Tuning an Antibody Fv Against a Phage Head Closure Protein

The target is a phage head closure protein from Bacillus infantis: MNDILLFPSIVTVEDDLGQTEEIETYSNRVFCEKRPIAQTEFYQAGQAGIKPSRLLVVSVFDYSSQEKLMYNGKEYSVYRIYERPDDKVELYCEVRAGG

The starting antibody Fv, numbered sequentially along each chain, is: VH: EVKLEESGGGLVQPGGSMKLSCAASGFTLSDDFIDWVRQSPEKGLEWVAEIINIVYPTAIHYAESVKGRFTVSRDDSKSSVYLQMNSLRAEDTGIYYCSGYAFLYWGQGTLVTVSA VL: QVVLTQSPGIMSASPGEKVTITCSASSSVNSIYWFQQKPGTSPKLWIYSTTSLESGVPARFRGSGSGTSYSLTISRMEAEDAATYYCQQHQQTYITFGGGTKLEIK

Predicted starting complex, target first:
């Protein structure tokens, strides 16, 4: 069974004065698959100061260049992608520090 | 086995109130979404509300047609989500489903009839 | 809020006939999900992420589209495919369904 990740969405909210503003919330649910990260990824990303934490695979139809996501209650930055020929996108993720 | 079970439906007069329950088993509510979706012959499937517990603070969103009248809540100790419906109208009549895991799992539905 | 308009509302098809159901969005969305529902049962997720068939869905089903125009296609109609089909978007916060397409067997 595939997992779920959340991409950000824009929500319009009203304040106490009836004014509206747009805020970002994690409400865009997407099916995904967690895959092991190859050893070479750790070495290559480490040279750029990046600590790979998750490799998440999603449908290309669900990916629109999002730079962050939430998976299992943690925020991640997408530091690189790989578009596979089978209409999947591999999202290489590191944990976000401080949001 | 993942299971969702709605309860609490029935007959209610316009202007009345009713509380629906959605009991979940076989997955962890705190790591997921629960959405309420209703169905009528006139409108088909209509999203009503959602509660997203995996984010902090917990996010709750409502369809415009029910905002201000309906309230979603959850009780993680009972693995349940609730839909409090106030100021009910005839157009709220329908089968109410709870759905989880990005709409993969659906309960059997509970019928709400708003009629004088 | 994204309005999804399905066409047709009702259609009939003979066994073996190709069926196409369309879903038009009032503004661009990234992906469309499809649900199948038979009378007296709950909706079932049928196609997710525009093109991906849920487990147990026959290979004769195909999802396609992008932007504002999406479709569900059955290459060869079978009697068991008679059902109501709903499209949905849930990538925008305010989740919306299409009005449904009732597909009947001739």
């Amino acid at each position: 069974m595939n997992d779920i990740l959340l991409f950000p969405s824009i929500v319009t909210v009203e304040d106490d004065l009836g004014q509206t503003e747009e805020i970002e919330t994690y409400s865009n649910r997407v099916f995904c698959e967690k895959r092991p990260i190859a050893q070479t990824e750790f070495y290559q990303a480490g040279q750029a100061g990046i600590k790979p934490s998750r490799l998440l695979v999603v449908s290309v139809f669900d990916y629109s260049s999002q730079e962050k996501l939430m998976y299992n209650g943690k925020e991640y930055s997408v530091y690189r992608i790989y578009e596979r020929p089978d209409d999947k996108v591999e999202l290489y993720c590191e944990v976000r520090a401080g949001g | 086995e993942v299971k969702l079970e709605e309860s609490g439906g029935g007959l209610v007069q316009p202007g009345g109130s009713m509380k629906l329950s959605c009991a979940a088993s076989g997955f962890t509510l705190s790591d997921d979404f629960i959405d309420w979706v209703r169905q009528s012959p006139e409108k088909g499937l209509e999203w009503v509300a959602e509660i997203i517990n995996i984010v902090y603070p917990t996010a709750i969103h409502y369809a415009e047609s029910v905002k201000g009248r309906f309230t979603v809540s959850r009780d993680d100790s009972k693995s349940s989500v609730y839909l409090q419906m106030n100021s009910l109208r005839a157009e709220d009549t329908g089968i109410y489903y709870c759905s989880g895991y990005a709409f993969l799992y659906w309960g059997q539905g509970t019928l709400v009839t708003v009629s004088a | 809020q994204v309005v999804l308009t399905q066409s047709p509302g009702i259609m009939s098809a003979s066994p073996g006939e190709k069926v196409t159901i369309t879903c038009s969005a009032s503004s661009s969305v990234n992906s469309i999900y499809w649900f199948q529902q038979k009378p007296g049962t709950s909706p079932k997720l049928w196609i997710y992420s525009t093109t991906s068939l849920e487990s147990g869905v026959p290979a004769r089903f195909r999802g396609s589209g992008s932007g504002t125009s999406y479709s569900l296609t059955i290459s060869r109609m079978e009697a068991e495919d008679a059902a109501t089909y709903y499209c949905q978007q849930h990538q925008q916060t305010y989740i919306t369904f299409g009005g449904g397409t009732k597909l009947e067997i001739k």

Every structure and effect described here comes from computation rather than measurement.

Problem: Does light-chain S31F, in CDR-L1, help or hurt predicted binding?

Solution: It hurts badly, so the starting design remains the parent. The serine hydrogen-bonds to D62, in a target helix. Phenylalanine cannot make that bond and may be too bulky, though the mutant's placement is too uncertain to show its contacts.

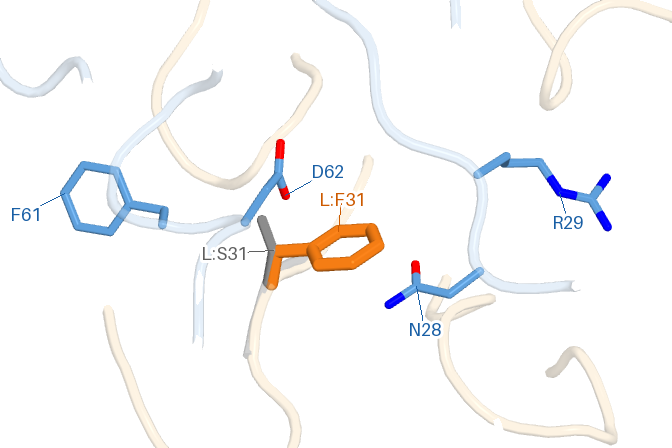
Light-chain S31F is overlaid on the parent's pose near target N28, R29, F61 and D62, with the old side chain gray, the new orange and the target blue. Each close-up shows one of several predicted models, with close polar atoms joined by dashes; the text follows the consensus of the predictions, so the two can differ.

Problem: What consequence does light-chain S49Q, in CDR-L2, have for binding?

Solution: Predicted binding becomes much weaker, and the substitution is dropped. This serine also hydrogen-bonds to target D62. The mutant cannot be positioned reliably, but glutamine, although polar, is plausibly too long to preserve the bond.

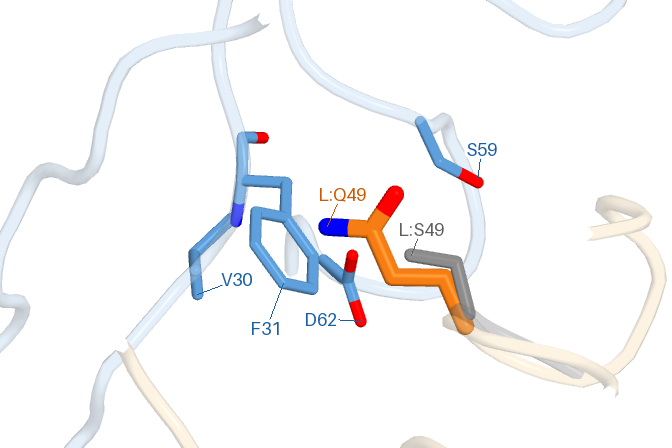
Light-chain S49Q is overlaid on the parent's pose near target V30, F31, S59 and D62.

Problem: Does heavy-chain F103I, in CDR-H3, make the antibody stickier?

Solution: No, it is predicted to be less sticky, and the parent stays. Phenylalanine rests against target R29, whereas isoleucine only grazes target F31. Contacts shift elsewhere too: light-chain S52 gains a hydrogen bond to target K88, while heavy-chain Y101 loses one to the target backbone. The ring may help seat the loop.

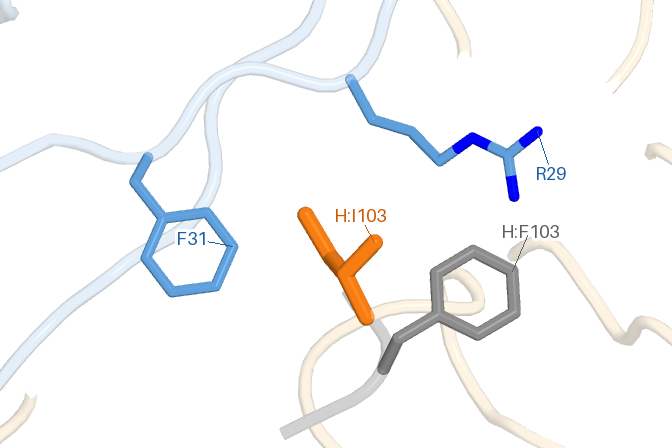
Heavy-chain F103I is shown with target R29 and F31.

Problem: Does heavy-chain F33W, in CDR-H1, render the antibody less effective at binding?

Solution: Yes, it is modelled as less effective and is set aside. Phenylalanine contacts target strand residues L6 and R29, and tryptophan reaches I4 as well. However, heavy-chain F103 loses contact with R29, so the larger ring may disturb its neighbors.

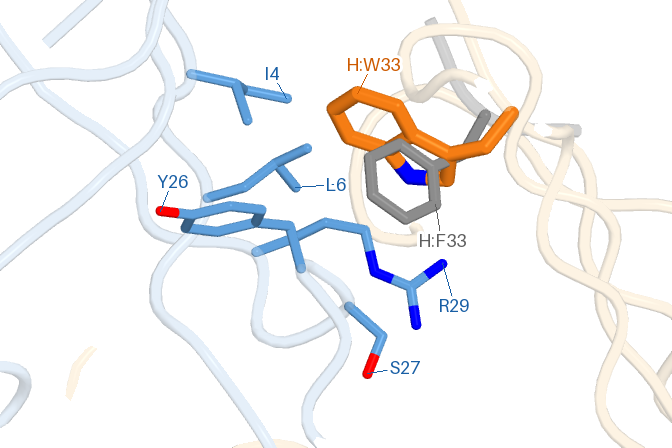
Heavy-chain F33W is shown with target I4, L6 and R29.

Problem: How does light-chain S31T change binding?

Solution: It boosts predicted binding, and this mutant becomes the parent. The hydrogen bond to target D62 gives way to packing against target F61, whose ring may suit threonine's extra methyl group. Heavy-chain F103 leaves target R29 here too, so that loss need not be harmful.

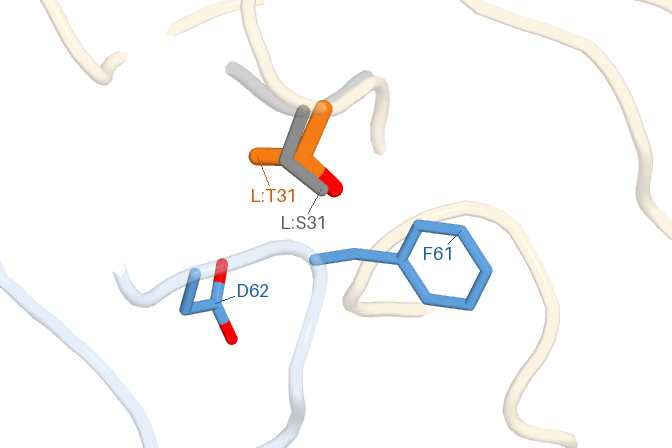
Light-chain S31T is shown with target F61 and D62.

Problem: Does heavy-chain F33A help or hurt?

Solution: It helps predicted binding and is carried forward. In the current parent, phenylalanine touches target I4, L6 and R29; alanine retains only R29, and some packing elsewhere disappears. Lost contacts do not explain a gain, but the tryptophan result also suggests that this position is crowded.

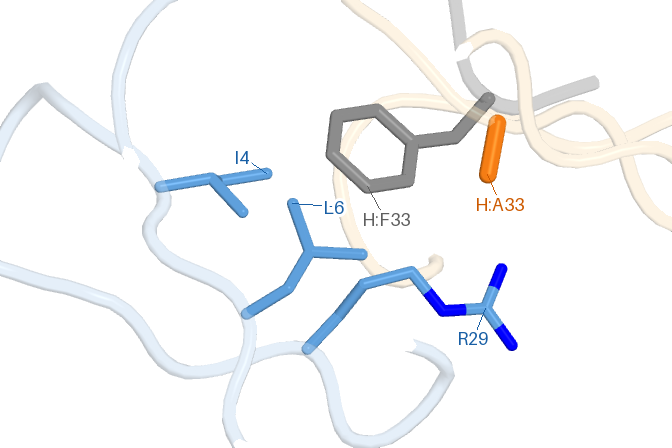
Heavy-chain F33A is shown with target I4, L6 and R29.

Problem: What happens to binding with heavy-chain Y101F/light-chain T93V, in CDR-H3 and CDR-L3?

Solution: Computed binding becomes stronger, and both substitutions enter the parent. Phenylalanine gives up tyrosine's hydrogen bond to the target N2 backbone and lies against N2 and D3, while keeping I4 and F31. Valine loses threonine's hydrogen bond to target S27 but stays against V11. Heavy-chain V55 also regains contact with target M70. Both substitutions remove a hydroxyl beside nonpolar strand residues, which may suit them, but neither can be credited alone.

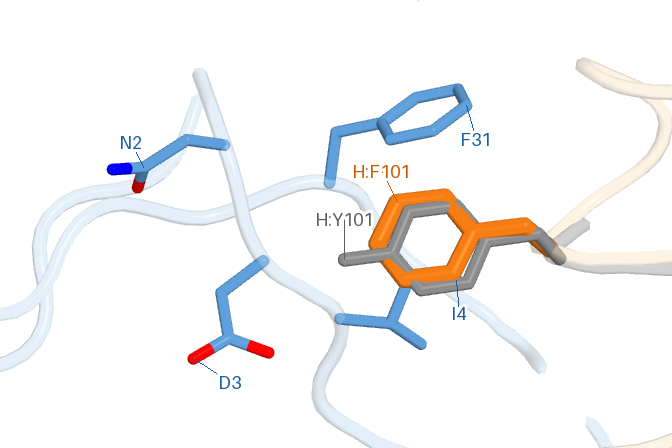
Heavy-chain Y101F is shown with target N2, D3, I4 and F31.

Problem: Does light-chain T50Y, in CDR-L2, make the antibody stickier?

Solution: No, it is predicted to be far less sticky and is discarded. Both side chains contact target F61, but with tyrosine present, neighboring light-chain T51 no longer does. The large ring may disrupt the loop's fit against the helix.

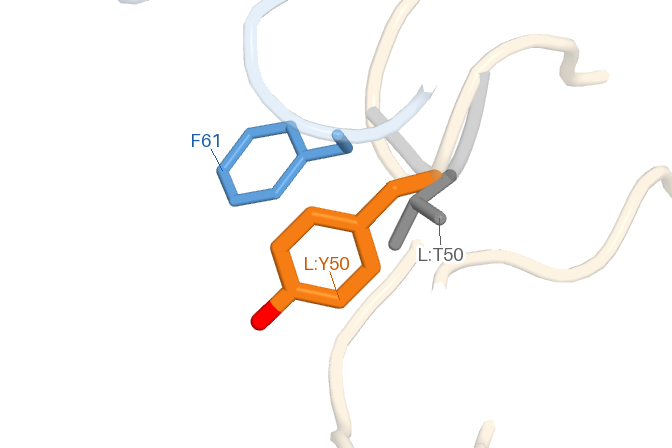
Light-chain T50Y is shown with target F61.

Problem: Does heavy-chain E50L, in CDR-H2, make binding less effective?

Solution: No, predicted binding is about equally effective, and the parent is retained. A salt bridge with target R29 becomes a packing contact, and heavy-chain I54 loses touch with target L6. Leucine may compensate by lying along arginine's hydrocarbon stem while heavy-chain D35 still pairs with the charge.

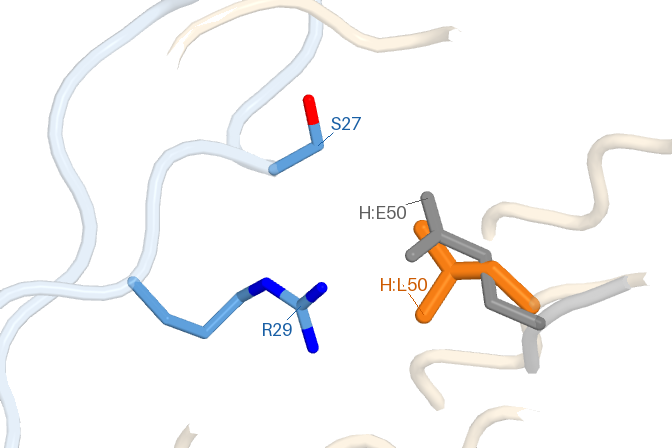
Heavy-chain E50L is shown with target S27 and R29.

Problem: How does heavy-chain E50L/light-chain S52D change binding?

Solution: It leaves modelled binding about as is, so neither substitution is kept. Leucine behaves as before. In CDR-L2, aspartate forms a salt bridge with target K88, which serine only brushes. Since E50L alone is also neutral, the new bridge appears to add little, perhaps because water competes for the charges.

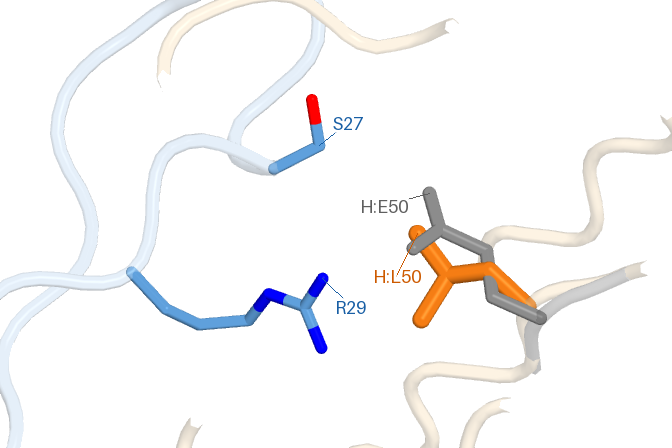
Heavy-chain E50L in the double mutant is shown with target S27 and R29.

Problem: Does light-chain Y48F, in the framework, help or hurt?

Solution: Neither, by prediction, and tyrosine stays. The ring still meets target F31 but loses target M1, suggesting that the hydroxyl and the M1 contact matter little.

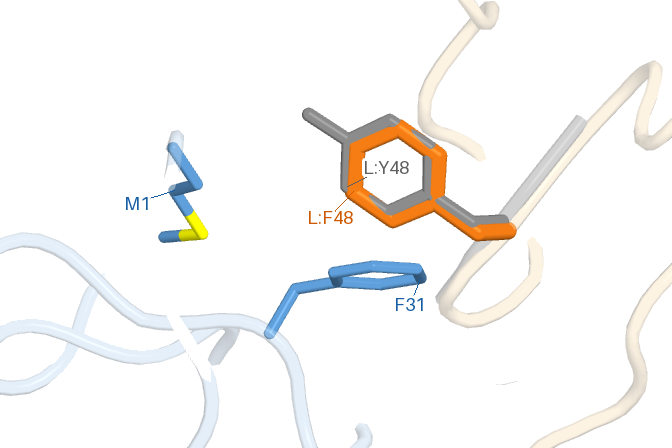
Light-chain Y48F is shown with target M1 and F31.

Problem: What consequence does the reversion light-chain T31S have?

Solution: Predicted binding is essentially unchanged, and the parent keeps threonine. Packing against target F61 is traded back for the hydrogen bond to D62. Threonine's earlier advantage seems to depend on the surrounding sequence, for reasons these contacts do not reveal.

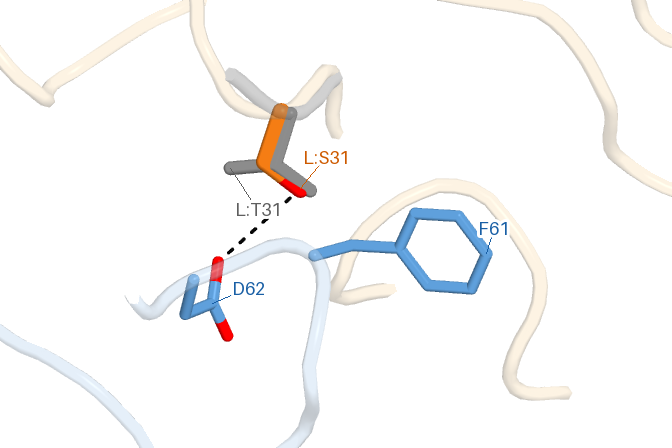
Light-chain T31S is shown with target F61 and D62.

Problem: Does light-chain H90F, in CDR-L3, make the antibody stickier?

Solution: No, it is computed to be much less sticky, so histidine remains. Histidine hydrogen-bonds to the backbone of target R29, whereas phenylalanine merely rests against that residue. Light-chain Y33 also loses its bond to target D62. Leaving these polar groups without partners probably accounts for the cost.

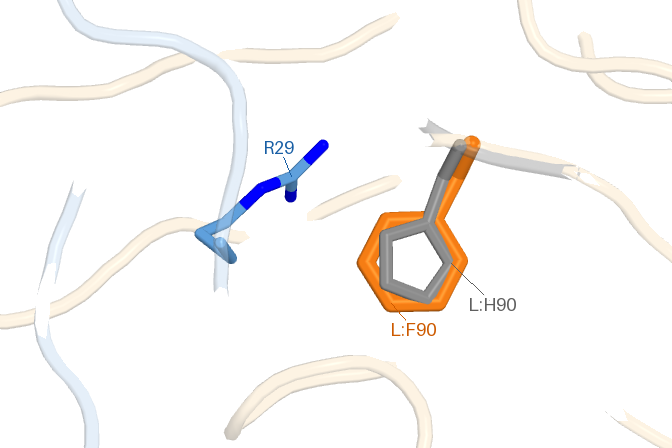
Light-chain H90F is shown with target R29.

Problem: Does light-chain Q91T, in CDR-L3, render the antibody less effective?

Solution: No, it is expected to bind about equally well, and the parent stands. The hydrogen bond to target S9 uses the antibody's backbone, so it survives the substitution. Threonine's added contact with target N28 brings no evident benefit.

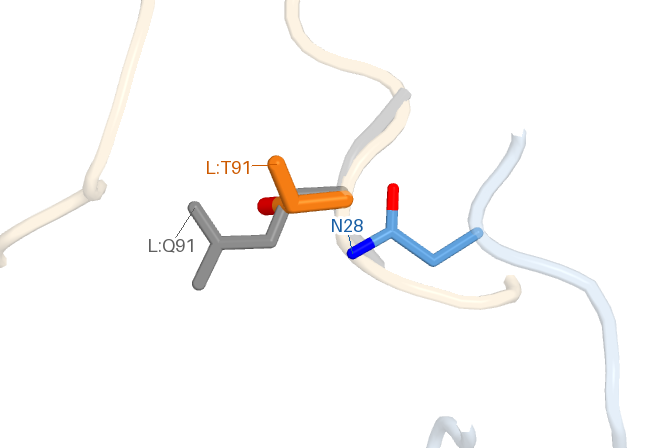
Light-chain Q91T is shown with target N28.

Problem: How does heavy-chain F101W change binding?

Solution: It leaves predicted binding much the same and is not adopted. Tryptophan keeps target I4 and hydrogen-bonds to the N2 backbone, but gives up D3 and F31. The gain and losses may cancel.

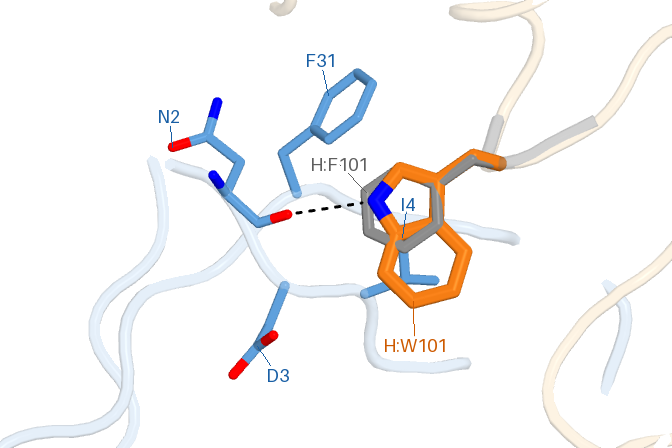
Heavy-chain F101W is shown with target N2, D3, I4 and F31.

Problem: Does heavy-chain I54R, in CDR-H2, help or hurt?

Solution: Neither, as modelled, and the parent is unchanged. Isoleucine's contact with target L6 is replaced by a hydrogen bond to target N72, while heavy-chain V55 parts from target M70. This looks like an even trade of nonpolar for polar contact.

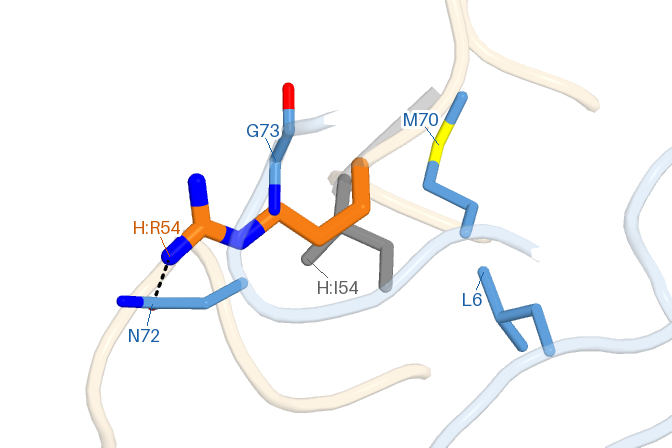
Heavy-chain I54R is shown with target L6, M70, N72 and G73.

The best design carries heavy-chain F33A/Y101F and light-chain S31T/T93V. It has a confidently modelled interface and is predicted to bind far better than the starting antibody.

Its sequence is: VH: EVKLEESGGGLVQPGGSMKLSCAASGFTLSDDAIDWVRQSPEKGLEWVAEIINIVYPTAIHYAESVKGRFTVSRDDSKSSVYLQMNSLRAEDTGIYYCSGFAFLYWGQGTLVTVSA VL: QVVLTQSPGIMSASPGEKVTITCSASSSVNTIYWFQQKPGTSPKLWIYSTTSLESGVPARFRGSGSGTSYSLTISRMEAEDAATYYCQQHQQVYITFGGGTKLEIK

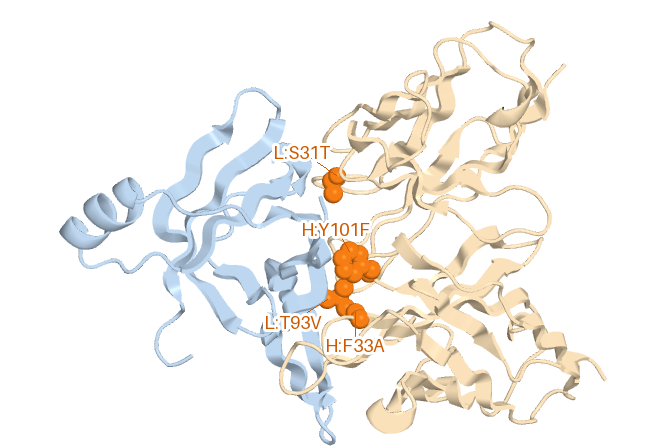
The final complex is shown with the target pale blue, the antibody pale orange and the substituted side chains as orange spheres.

The predictions favor a binder that covers both the target's strands and its helix. Around target R29, they favor a small residue at heavy-chain 33 and a backbone hydrogen bond from light-chain H90. Heavy-chain D35 and E50 supply salt bridges, although leucine can replace the latter. Target I4 and F31 suit an aromatic ring at heavy-chain 101, where phenylalanine is favored jointly with light-chain V93 against target V11. Either tyrosine or phenylalanine at light-chain 48 covers target F31.

At target F61 and D62, the predictions favor small hydroxyl-bearing residues on the light chain: serine or threonine at 31, serine at 49 and threonine at 50. They argue against bulky replacements at those positions or at heavy-chain 33, against phenylalanine at light-chain 90, and against exchanging the heavy-chain F103 ring for isoleucine. New polar contacts with target K88 or N72 bring no net predicted gain, so fit appears to matter more than added contacts.